Designing an antibody Fv against the transcriptional regulator Spx

The target is Spx, a transcriptional regulator from Bacillota. The site combines helical residues, including K66, E67, Q78, K81 and E85, with loop residues, including S33 to F36 and R70.

Target sequence: MVVLYNYPGCASGRKAKKWLSDHQIQYKEKDISKVFLTKKEIQNLLAKTENGTEDIISNKSNVYKKEESRINDLSISQLIKLIQEQPTILKRPIIINRDKMVVGYDEDELTIIIPKEKRARSTEINYHII

Starting Fv: VH: QVQLLESGAELARPGASVKLSCKASGYTFSDSLMQWVRQRPGQGLEWIGAINPGSGNARYSQKFKGKATLTADTSSSTASMQLSSLASEDSAVYYCARLLTTDGYWGQGTSVTVSS VL: DIQMTQSPSSLSASLGGKVTITCKANQDVDDLLAWYQHKPGKGPRLLIYYANKLQSGISSRFSGSGSGRDYSFSISNLEPEDAATYYCLQYESEELTFGGGTKLEIK

Predicted starting complex, target first:
Amino acid sequence: MVVLYNYPGCASGRKAKKWLSDHQIQYKEKDISKVFLTKKEIQNLLAKTENGTEDIISNKSNVYKKEESRINDLSISQLIKLIQEQPTILKRPIIINRDKMVVGYDEDELTIIIPKEKRARSTEINYHII
Amino acid sequence: QVQLLESGAELARPGASVKLSCKASGYTFSDSLMQWVRQRPGQGLEWIGAINPGSGNARYSQKFKGKATLTADTSSSTASMQLSSLASEDSAVYYCARLLTTDGYWGQGTSVTVSS
Amino acid sequence: DIQMTQSPSSLSASLGGKVTITCKANQDVDDLLAWYQHKPGKGPRLLIYYANKLQSGISSRFSGSGSGRDYSFSISNLEPEDAATYYCLQYESEELTFGGGTKLEIK
């Protein structure tokens, strides 16, 4: 199941949702603006990073620029709390398919983690059931 | 440069409601949670709750559920707290604050007095 | 709910001396603990975050230590301006909890 972490009004998030819909991919949207992010949710995101915490931290955010001097000295628990308190530090959207993650809207990366074969099989199942 | 300017003192009767405001300046209002804390006379600090100004979602201390309602208006960079069904125990100084940031700034406090 | 037991509730100390204040949690708070200074008529001021990290612009006379459930805060070379009430705050849980406070008087 594809999972989309997003905020309302995010332009890249809207592009990601349109891409998923245009390719007839079922997904679950987690609107992080409706609830506070939990420690476990952030731990799961960090576990899917390939290049460490910088995969999900926006170095262009105002929060990052303010916290930059100390952010590299934080433990994982301290970083999780920083994200919970100042969530606009996160890159958006975040799209997860099983153990793979795409951060932001990137059509080529989305195609790689959600292969056309999976999209075609999912579509065939829906049509046969109806 | 960062400032949190709280509304003026409130005098209320038991059973009434009041709305406190906190106007933020000197930073991007939607970037961090706004926290609310109170101090009753002769007592320590009590956390009331927090709001994410970007989303409008709030969480509350169990003690203050049903008592406090937090809102935020990003167009005016103002966080608000409504206190309902006031009792004498609600007489306190109420702070808005940015906790745990590098510029962890607090408002000057708003005094609320509940008397008959 | 995480409860913080702060001690002592008050203390007096001499200029140039050193004081130590403790906070004990009823659960592990994983170093997610801060120390605040509060003076009458002003909002509280952050001194220490993440149990032992000094806030920018705060004197190195202030220090924090501890882990798990047991935390300490110290002020060395006491100055008249250190007269205040000091609070710990745990922020491991969603519900934040202050310690009961320690009123420090300088004699």
């Amino acid at each position: 199941m594809v999972v989309l972490y997003n905020y309302p009004g995010c332009a890249s998030g809207r592009k990601a949702k349109k891409w998923l819909s245009d390719h007839q991919i079922q997904y679950k949207e987690k609107d992080i603006s409706k609830v506070f992010l939990t420690k476990k949710e952030i731990q799961n995101l960090l576990a899917k990073t390939e290049n460490g915490t910088e995969d999900i931290i926006s170095n262009k955010s105002n929060v990052y620029k303010k916290e930059e001097s100390r952010i590299n000295d934080l433990s994982i628990s301290q970083l999780i709390k920083l994200i919970q308190e100042q969530p606009t530090i996160l890159k958006r959207p975040i799209i997860i398919n099983r153990d793979k993650m795409v951060v932001g809207y990137d059509e080529d990366e989305l195609t790689i983690i959600i292969p056309k074969e999976k999209r075609a099989r999912s579509t065939e199942i829906n049509y046969h059931i109806i | 440069q960062v400032q949190l300017l709280e509304s003026g003192a409130e005098l209320a009767r038991p059973g009434a409601s009041v709305k406190l405001s906190c106007k933020a300046s000197g930073y991007t209002f939607s970037d961090s949670l706004m926290q609310w804390v109170r101090q009753r006379p002769g007592q320590g600090l009590e956390w009331i709750g927090a709001i994410n100004p970007g989303s409008g979602n709030a969480r509350y201390s169990q003690k203050f559920k049903g008592k406090a309602t937090l809102t935020a208006d990003t167009s005016s960079s103002t966080a608000s707290m409504q206190l309902s069904s006031l009792a004498s125990e609600d007489s306190a100084v109420y702070y808005c604050a940015r906790l745990l940031t590098t510029d962890g700034y607090w408002g000057q406090g708003t005094s609320v007095t509940v008397s008959s | 709910d995480i409860q913080m037991t702060q001690s002592p509730s008050s203390l007096s100390a001499s200029l140039g001396g050193k004081v130590t204040i403790t906070c004990k949690a009823n659960q592990d708070v994983d170093d997610l603990l801060a120390w605040y200074q509060h003076k009458p008529g002003k909002g509280p001021r952050l001194l220490i975050y993440y149990a032992n990290k000094l806030q920018s612009g705060i004197s190195s006379r202030f220090s924090g230590s501890g882990s798990g459930r047991d935390y300490s805060f110290s002020i060395s070379n006491l100055e008249p301006e250190d007269a205040a009430t000091y609070y710990c705050l745990q922020y491991e849980s969603e519900e934040l909890t202050f310690g009961g406070g320690t009123k420090l008087e300088i004699k």

Binder residues are marked VH or VL, unmarked residues belong to Spx, and numbering runs sequentially along each chain. All structures and outcomes are computed rather than measured, so read every binding effect as a prediction. Each mutant is made from and compared with the current lead, initially the starting Fv.

1. Q: What does VH D31F, in CDR-H1, do? A: The mutant ranks worse and is dropped. The aspartate rests against V63 and hydrogen-bonds to T88. Phenylalanine is bulkier and cannot make that bond, which may explain the result, but the mutant has no reliable pose to inspect.

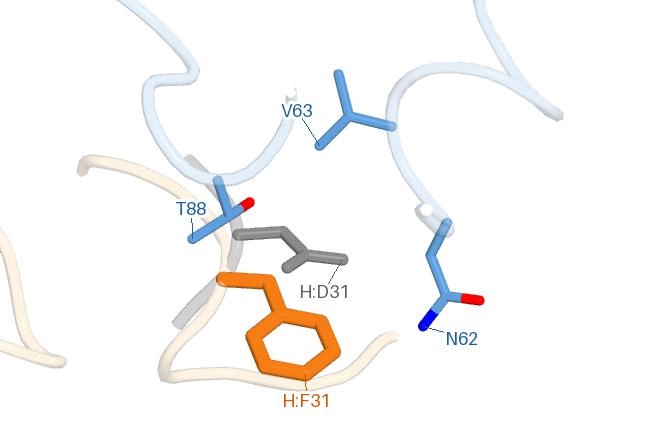
VH D31F, overlaid on the earlier pose near N62, V63 and T88, with the old side chain gray, the new one orange and target residues blue. Only one of the repeated predictions is pictured each time, with dashes for its possible hydrogen bonds; the text goes by what most predictions agree on, which may be fewer bonds.

2. Q: How does VH T28E + VH D31F, both in CDR-H1, compare? A: Predicted binding is reduced, and the current lead stays. VH T28 hydrogen-bonds to N62, so the pair replaces the polar partners of both N62 and T88. The pose is again uncertain. Glutamate does not rescue the phenylalanine, but its own effect is unknown.

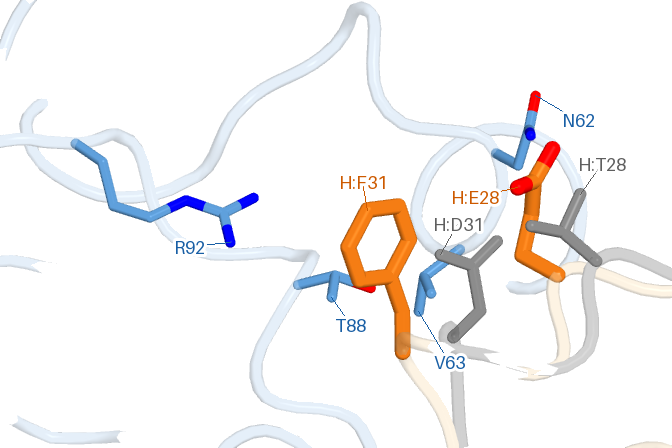
VH T28E + VH D31F, overlaid on the earlier pose near N62, V63, T88 and R92.

3. Q: What follows from VH D103T + VL K53S, in CDR-H3 and CDR-L2? A: This pair ranks worse and is not kept. VH D103 forms a salt bridge with K66, whereas VL K53 only grazes Q78. Losing the charge pair is a plausible cause, although the substitutions are not separated and the model cannot place the mutant with confidence.

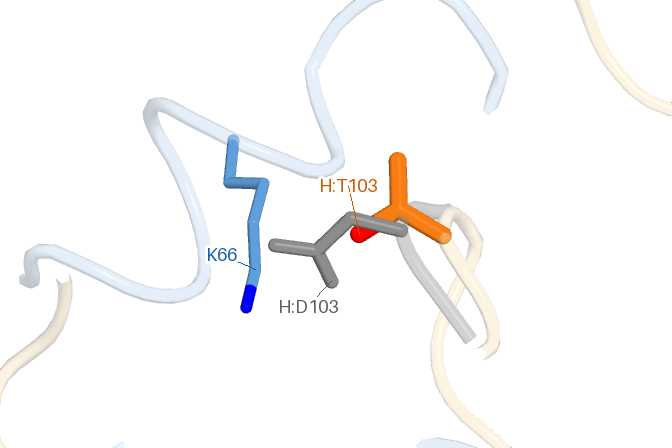
VH D103T, overlaid on the earlier pose beside K66.

4. Q: How does VH L33F + VH T101S, in CDR-H1 and CDR-H3, fare? A: It ranks worse, leaving the starting Fv ahead. VH L33 lies against F36 and E85, with a backbone-to-backbone hydrogen bond to E85, and VH T101 touches Q86. One side chain grows and the other loses a methyl group; without a dependable pose, neither can be singled out.

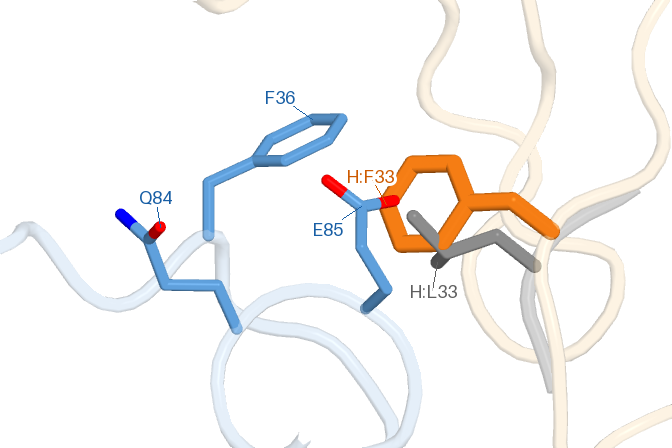
VH L33F with F36, Q84 and E85.

5. Q: What is the effect of VH T102Q + VL Y91A, in CDR-H3 and CDR-L3? A: Predicted binding is greatly improved, and this mutant becomes the current lead. Glutamine keeps threonine's backbone hydrogen bond to E67 and its packing against E67 and R70, while reaching K66 and hydrogen-bonding to S69 and R70. Alanine retains tyrosine's packing and backbone bond with K81, so the ring appears dispensable. Elsewhere, the VH G26 backbone bonds to K66, and VL K53 bonds to the D73 backbone. This comparison cannot divide the credit between the substitutions.

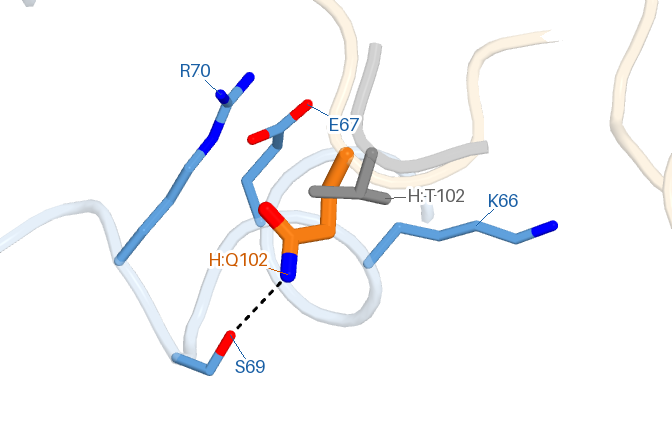
VH T102Q with K66, E67, S69 and R70.

6. Q: What happens with VL L96Y, in CDR-L3? A: The mutant ranks better and takes over as the current lead. Leucine hardly reaches K81, but tyrosine hydrogen-bonds to K81 and E85 and packs against E85. Its length and its hydroxyl, which can both donate and accept hydrogen bonds, probably suit these oppositely charged residues. VH N57 also gains contact with F36, while VH Q102 loses its bond to S69.

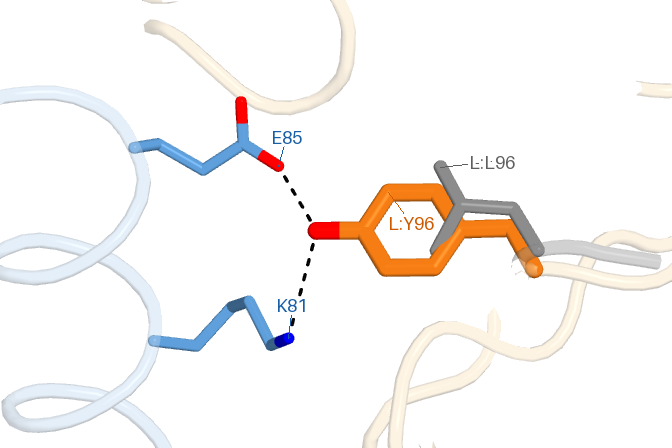
VL L96Y with K81 and E85.

7. Q: How does VL A91N, also in CDR-L3, compare? A: Predicted binding is reduced, so alanine stays. Asparagine preserves the backbone bond to K81 but no longer packs against it. The VL E92 backbone gains a bond to K81, while VL Y96 loses its own. A larger, polar side chain may disturb the arrangement around this lysine.

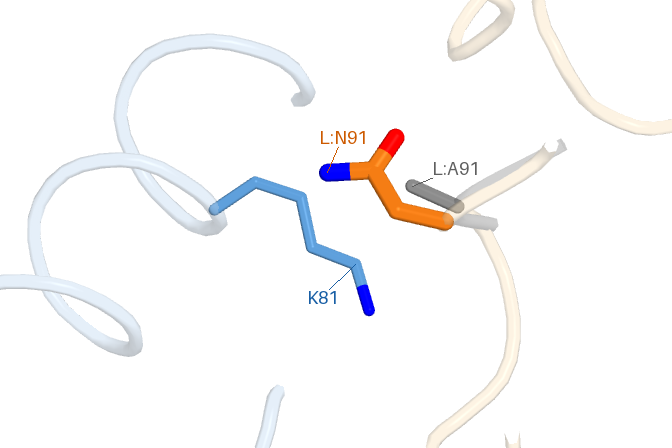
VL A91N beside K81.

8. Q: What does VH L33V, in CDR-H1, do? A: Predicted binding is essentially unchanged, and leucine is retained. Valine makes the same contacts with F36 and E85, including the backbone bond. A somewhat shorter aliphatic side chain seems sufficient here.

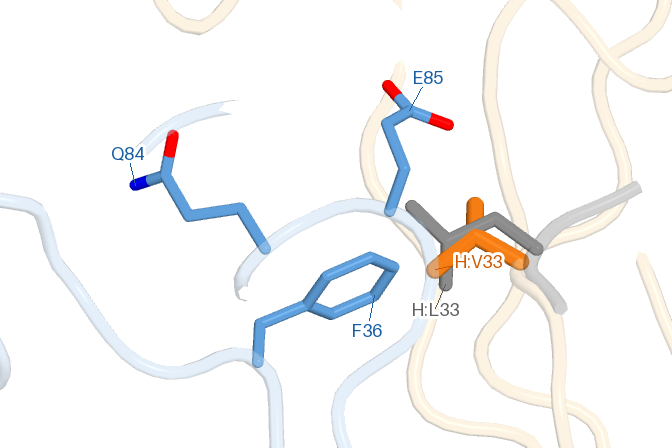
VH L33V with F36, Q84 and E85.

9. Q: What comes of VL L32G, in CDR-L1? A: The mutant ranks worse and is set aside. Leucine lies against Q78 and K81, whereas glycine only brushes K81. VL Y50 also loses its bond to the Q78 backbone, and VL K53 its contact with L74, despite some gains in VH. Leucine probably covers the nonpolar stems of Q78 and K81 and supports its neighbours.

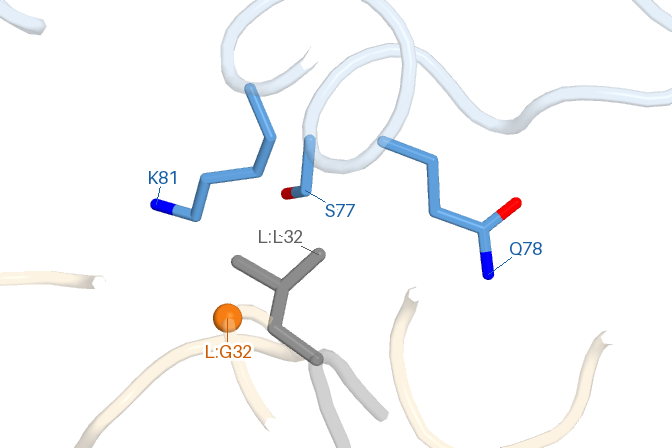
VL L32G with S77, Q78 and K81.

10. Q: How does VH L33F fare on its own? A: It ranks worse, so leucine stays. Phenylalanine keeps the contacts with F36 and E85. VH N57 loses contact with F36, but VH N52 gains a bond to the S33 backbone and VH R59 a salt bridge with E85. These changes do not clearly explain the outcome; since valine is tolerated, the ring may simply be too bulky.

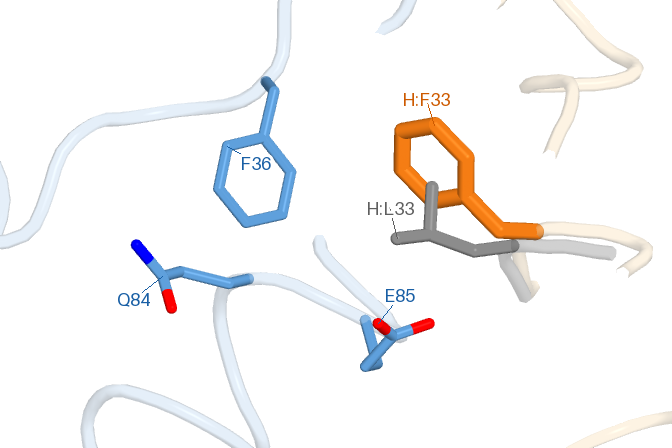
VH L33F with F36, Q84 and E85.

11. Q: What happens when VH Q102T restores the starting residue in CDR-H3? A: Predicted binding stays about level, and glutamine is kept. Threonine preserves the hydrogen bonds to E67 and R70 and adds a further bond to E67, though packing against R70 and the VH G26 bond to K66 disappear. Either polar residue appears to serve. This suggests that VL Y91A supplied much of the gain in mutant 5, although VL L96Y has since changed the background.

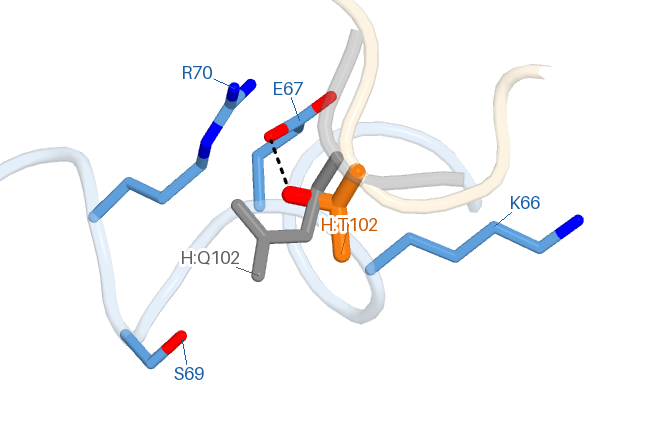
VH Q102T with K66, E67, S69 and R70.

12. Q: What is the effect of VH L100V, in CDR-H3? A: Predicted binding is sharply reduced, and the substitution is discarded. The leucine backbone hydrogen-bonds to R70; valine loses this bond and only skims E85. VH Q102 loses its backbone bond to E67, VH T101 shifts from Q86 to K81, and VH R98 comes near the like-charged K66. Valine branches next to the backbone, which may reshape the loop.

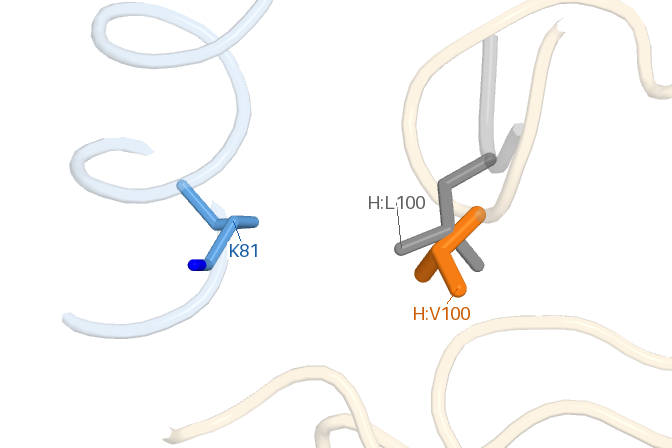
VH L100V near K81.

13. Q: How does VH S55Q, in CDR-H2, compare? A: The mutant ranks better and is the new current lead. Serine touches K34 and makes a backbone-to-backbone bond with S33, whereas glutamine has no lasting target contact. Instead, VH G54 takes over the S33 bond, and VH N52 packs against S33 and bonds to the V35 backbone, while VH N57 gives up a bond to the K34 backbone. The benefit seems to come indirectly, from how the loop settles.

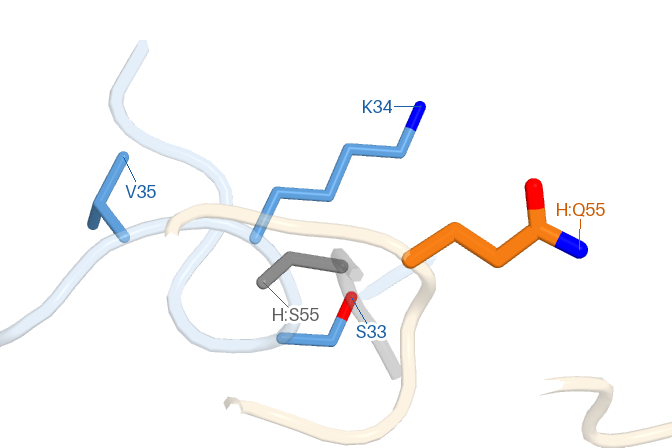
VH S55Q with S33, K34 and V35.

14. Q: What follows from VH G56S + VL L32Y, in CDR-H2 and CDR-L1? A: The pair ranks far worse and is not carried forward. Glycine's faint contact with K34 vanishes with serine, as do the backbone bonds from VH G54 to S33 and from VH N57 to K34. Tyrosine keeps leucine's contact with K81 but trades Q78 for S77, bonding to its backbone. The CDR-H2 turn may need glycine's flexibility, or the ring may fit poorly; either or both could be responsible.

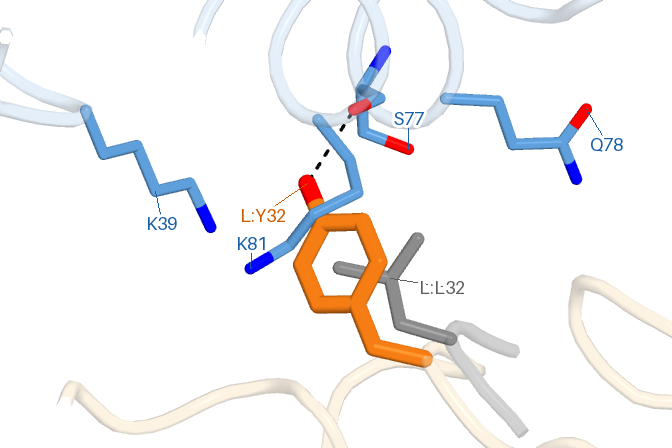
VL L32Y with K39, S77, Q78 and K81.

15. Q: What does VH S30A + VH Q55G, in CDR-H1 and CDR-H2, do? A: Predicted binding is improved, and both substitutions are kept. Serine's hydrogen bond to Y7 gives way to alanine's light contact with Y7 and T88. Glycine just reaches S33, where glutamine had no stable contact. The contacts do not explain the gain. Glycine might ease the turn, but neither substitution is tested alone.

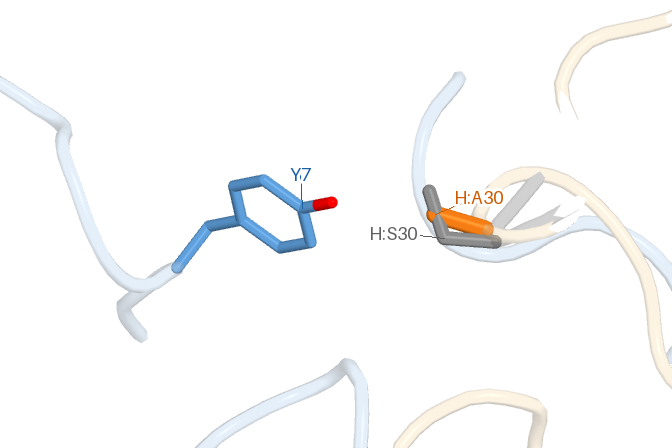
VH S30A beside Y7.

Mutant 15 is the best design overall. It carries VH S30A + VH S55G + VH T102Q + VL Y91A + VL L96Y, ranks far better than the starting Fv and has a confidently predicted interface.

Final Fv: VH: QVQLLESGAELARPGASVKLSCKASGYTFADSLMQWVRQRPGQGLEWIGAINPGGGNARYSQKFKGKATLTADTSSSTASMQLSSLASEDSAVYYCARLLTQDGYWGQGTSVTVSS VL: DIQMTQSPSSLSASLGGKVTITCKANQDVDDLLAWYQHKPGKGPRLLIYYANKLQSGISSRFSGSGSGRDYSFSISNLEPEDAATYYCLQAESEEYTFGGGTKLEIK

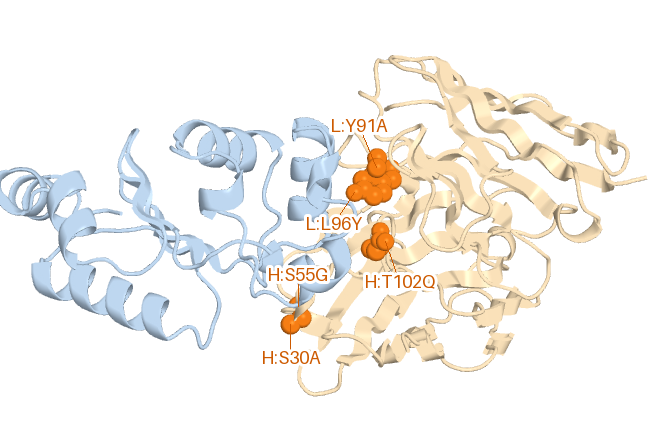
The final complex, with Spx pale blue, the Fv pale orange and side chains that differ from the start as orange spheres.

Around K81 and E85, the predictions favor a small alanine at VL 91, a hydrogen-bonding tyrosine at VL 96 and leucine at VL 32. Against F36 and E85, VH 33 suits a modest aliphatic side chain, leucine or valine.

Along K66 to R70, they favor leucine at VH 100 and accept polar glutamine or threonine at VH 102. The acidic VH D103 opposite K66 and VH D31 beside T88 appear worth keeping, though that evidence comes from mutants with uncertain poses. The target loop from S33 to V35 is held largely through its backbone, by VH N52, VH G54 and VH N57, and VH 55 needs no side-chain contact of its own.

The predictions argue against phenylalanine at VH 31 or VH 33, valine at VH 100, asparagine at VL 91, glycine at VL 32, and the combination VH G56S + VL L32Y. Overall, they favor side chains that fit the available space and preserve the loops' backbone hydrogen bonds to Spx.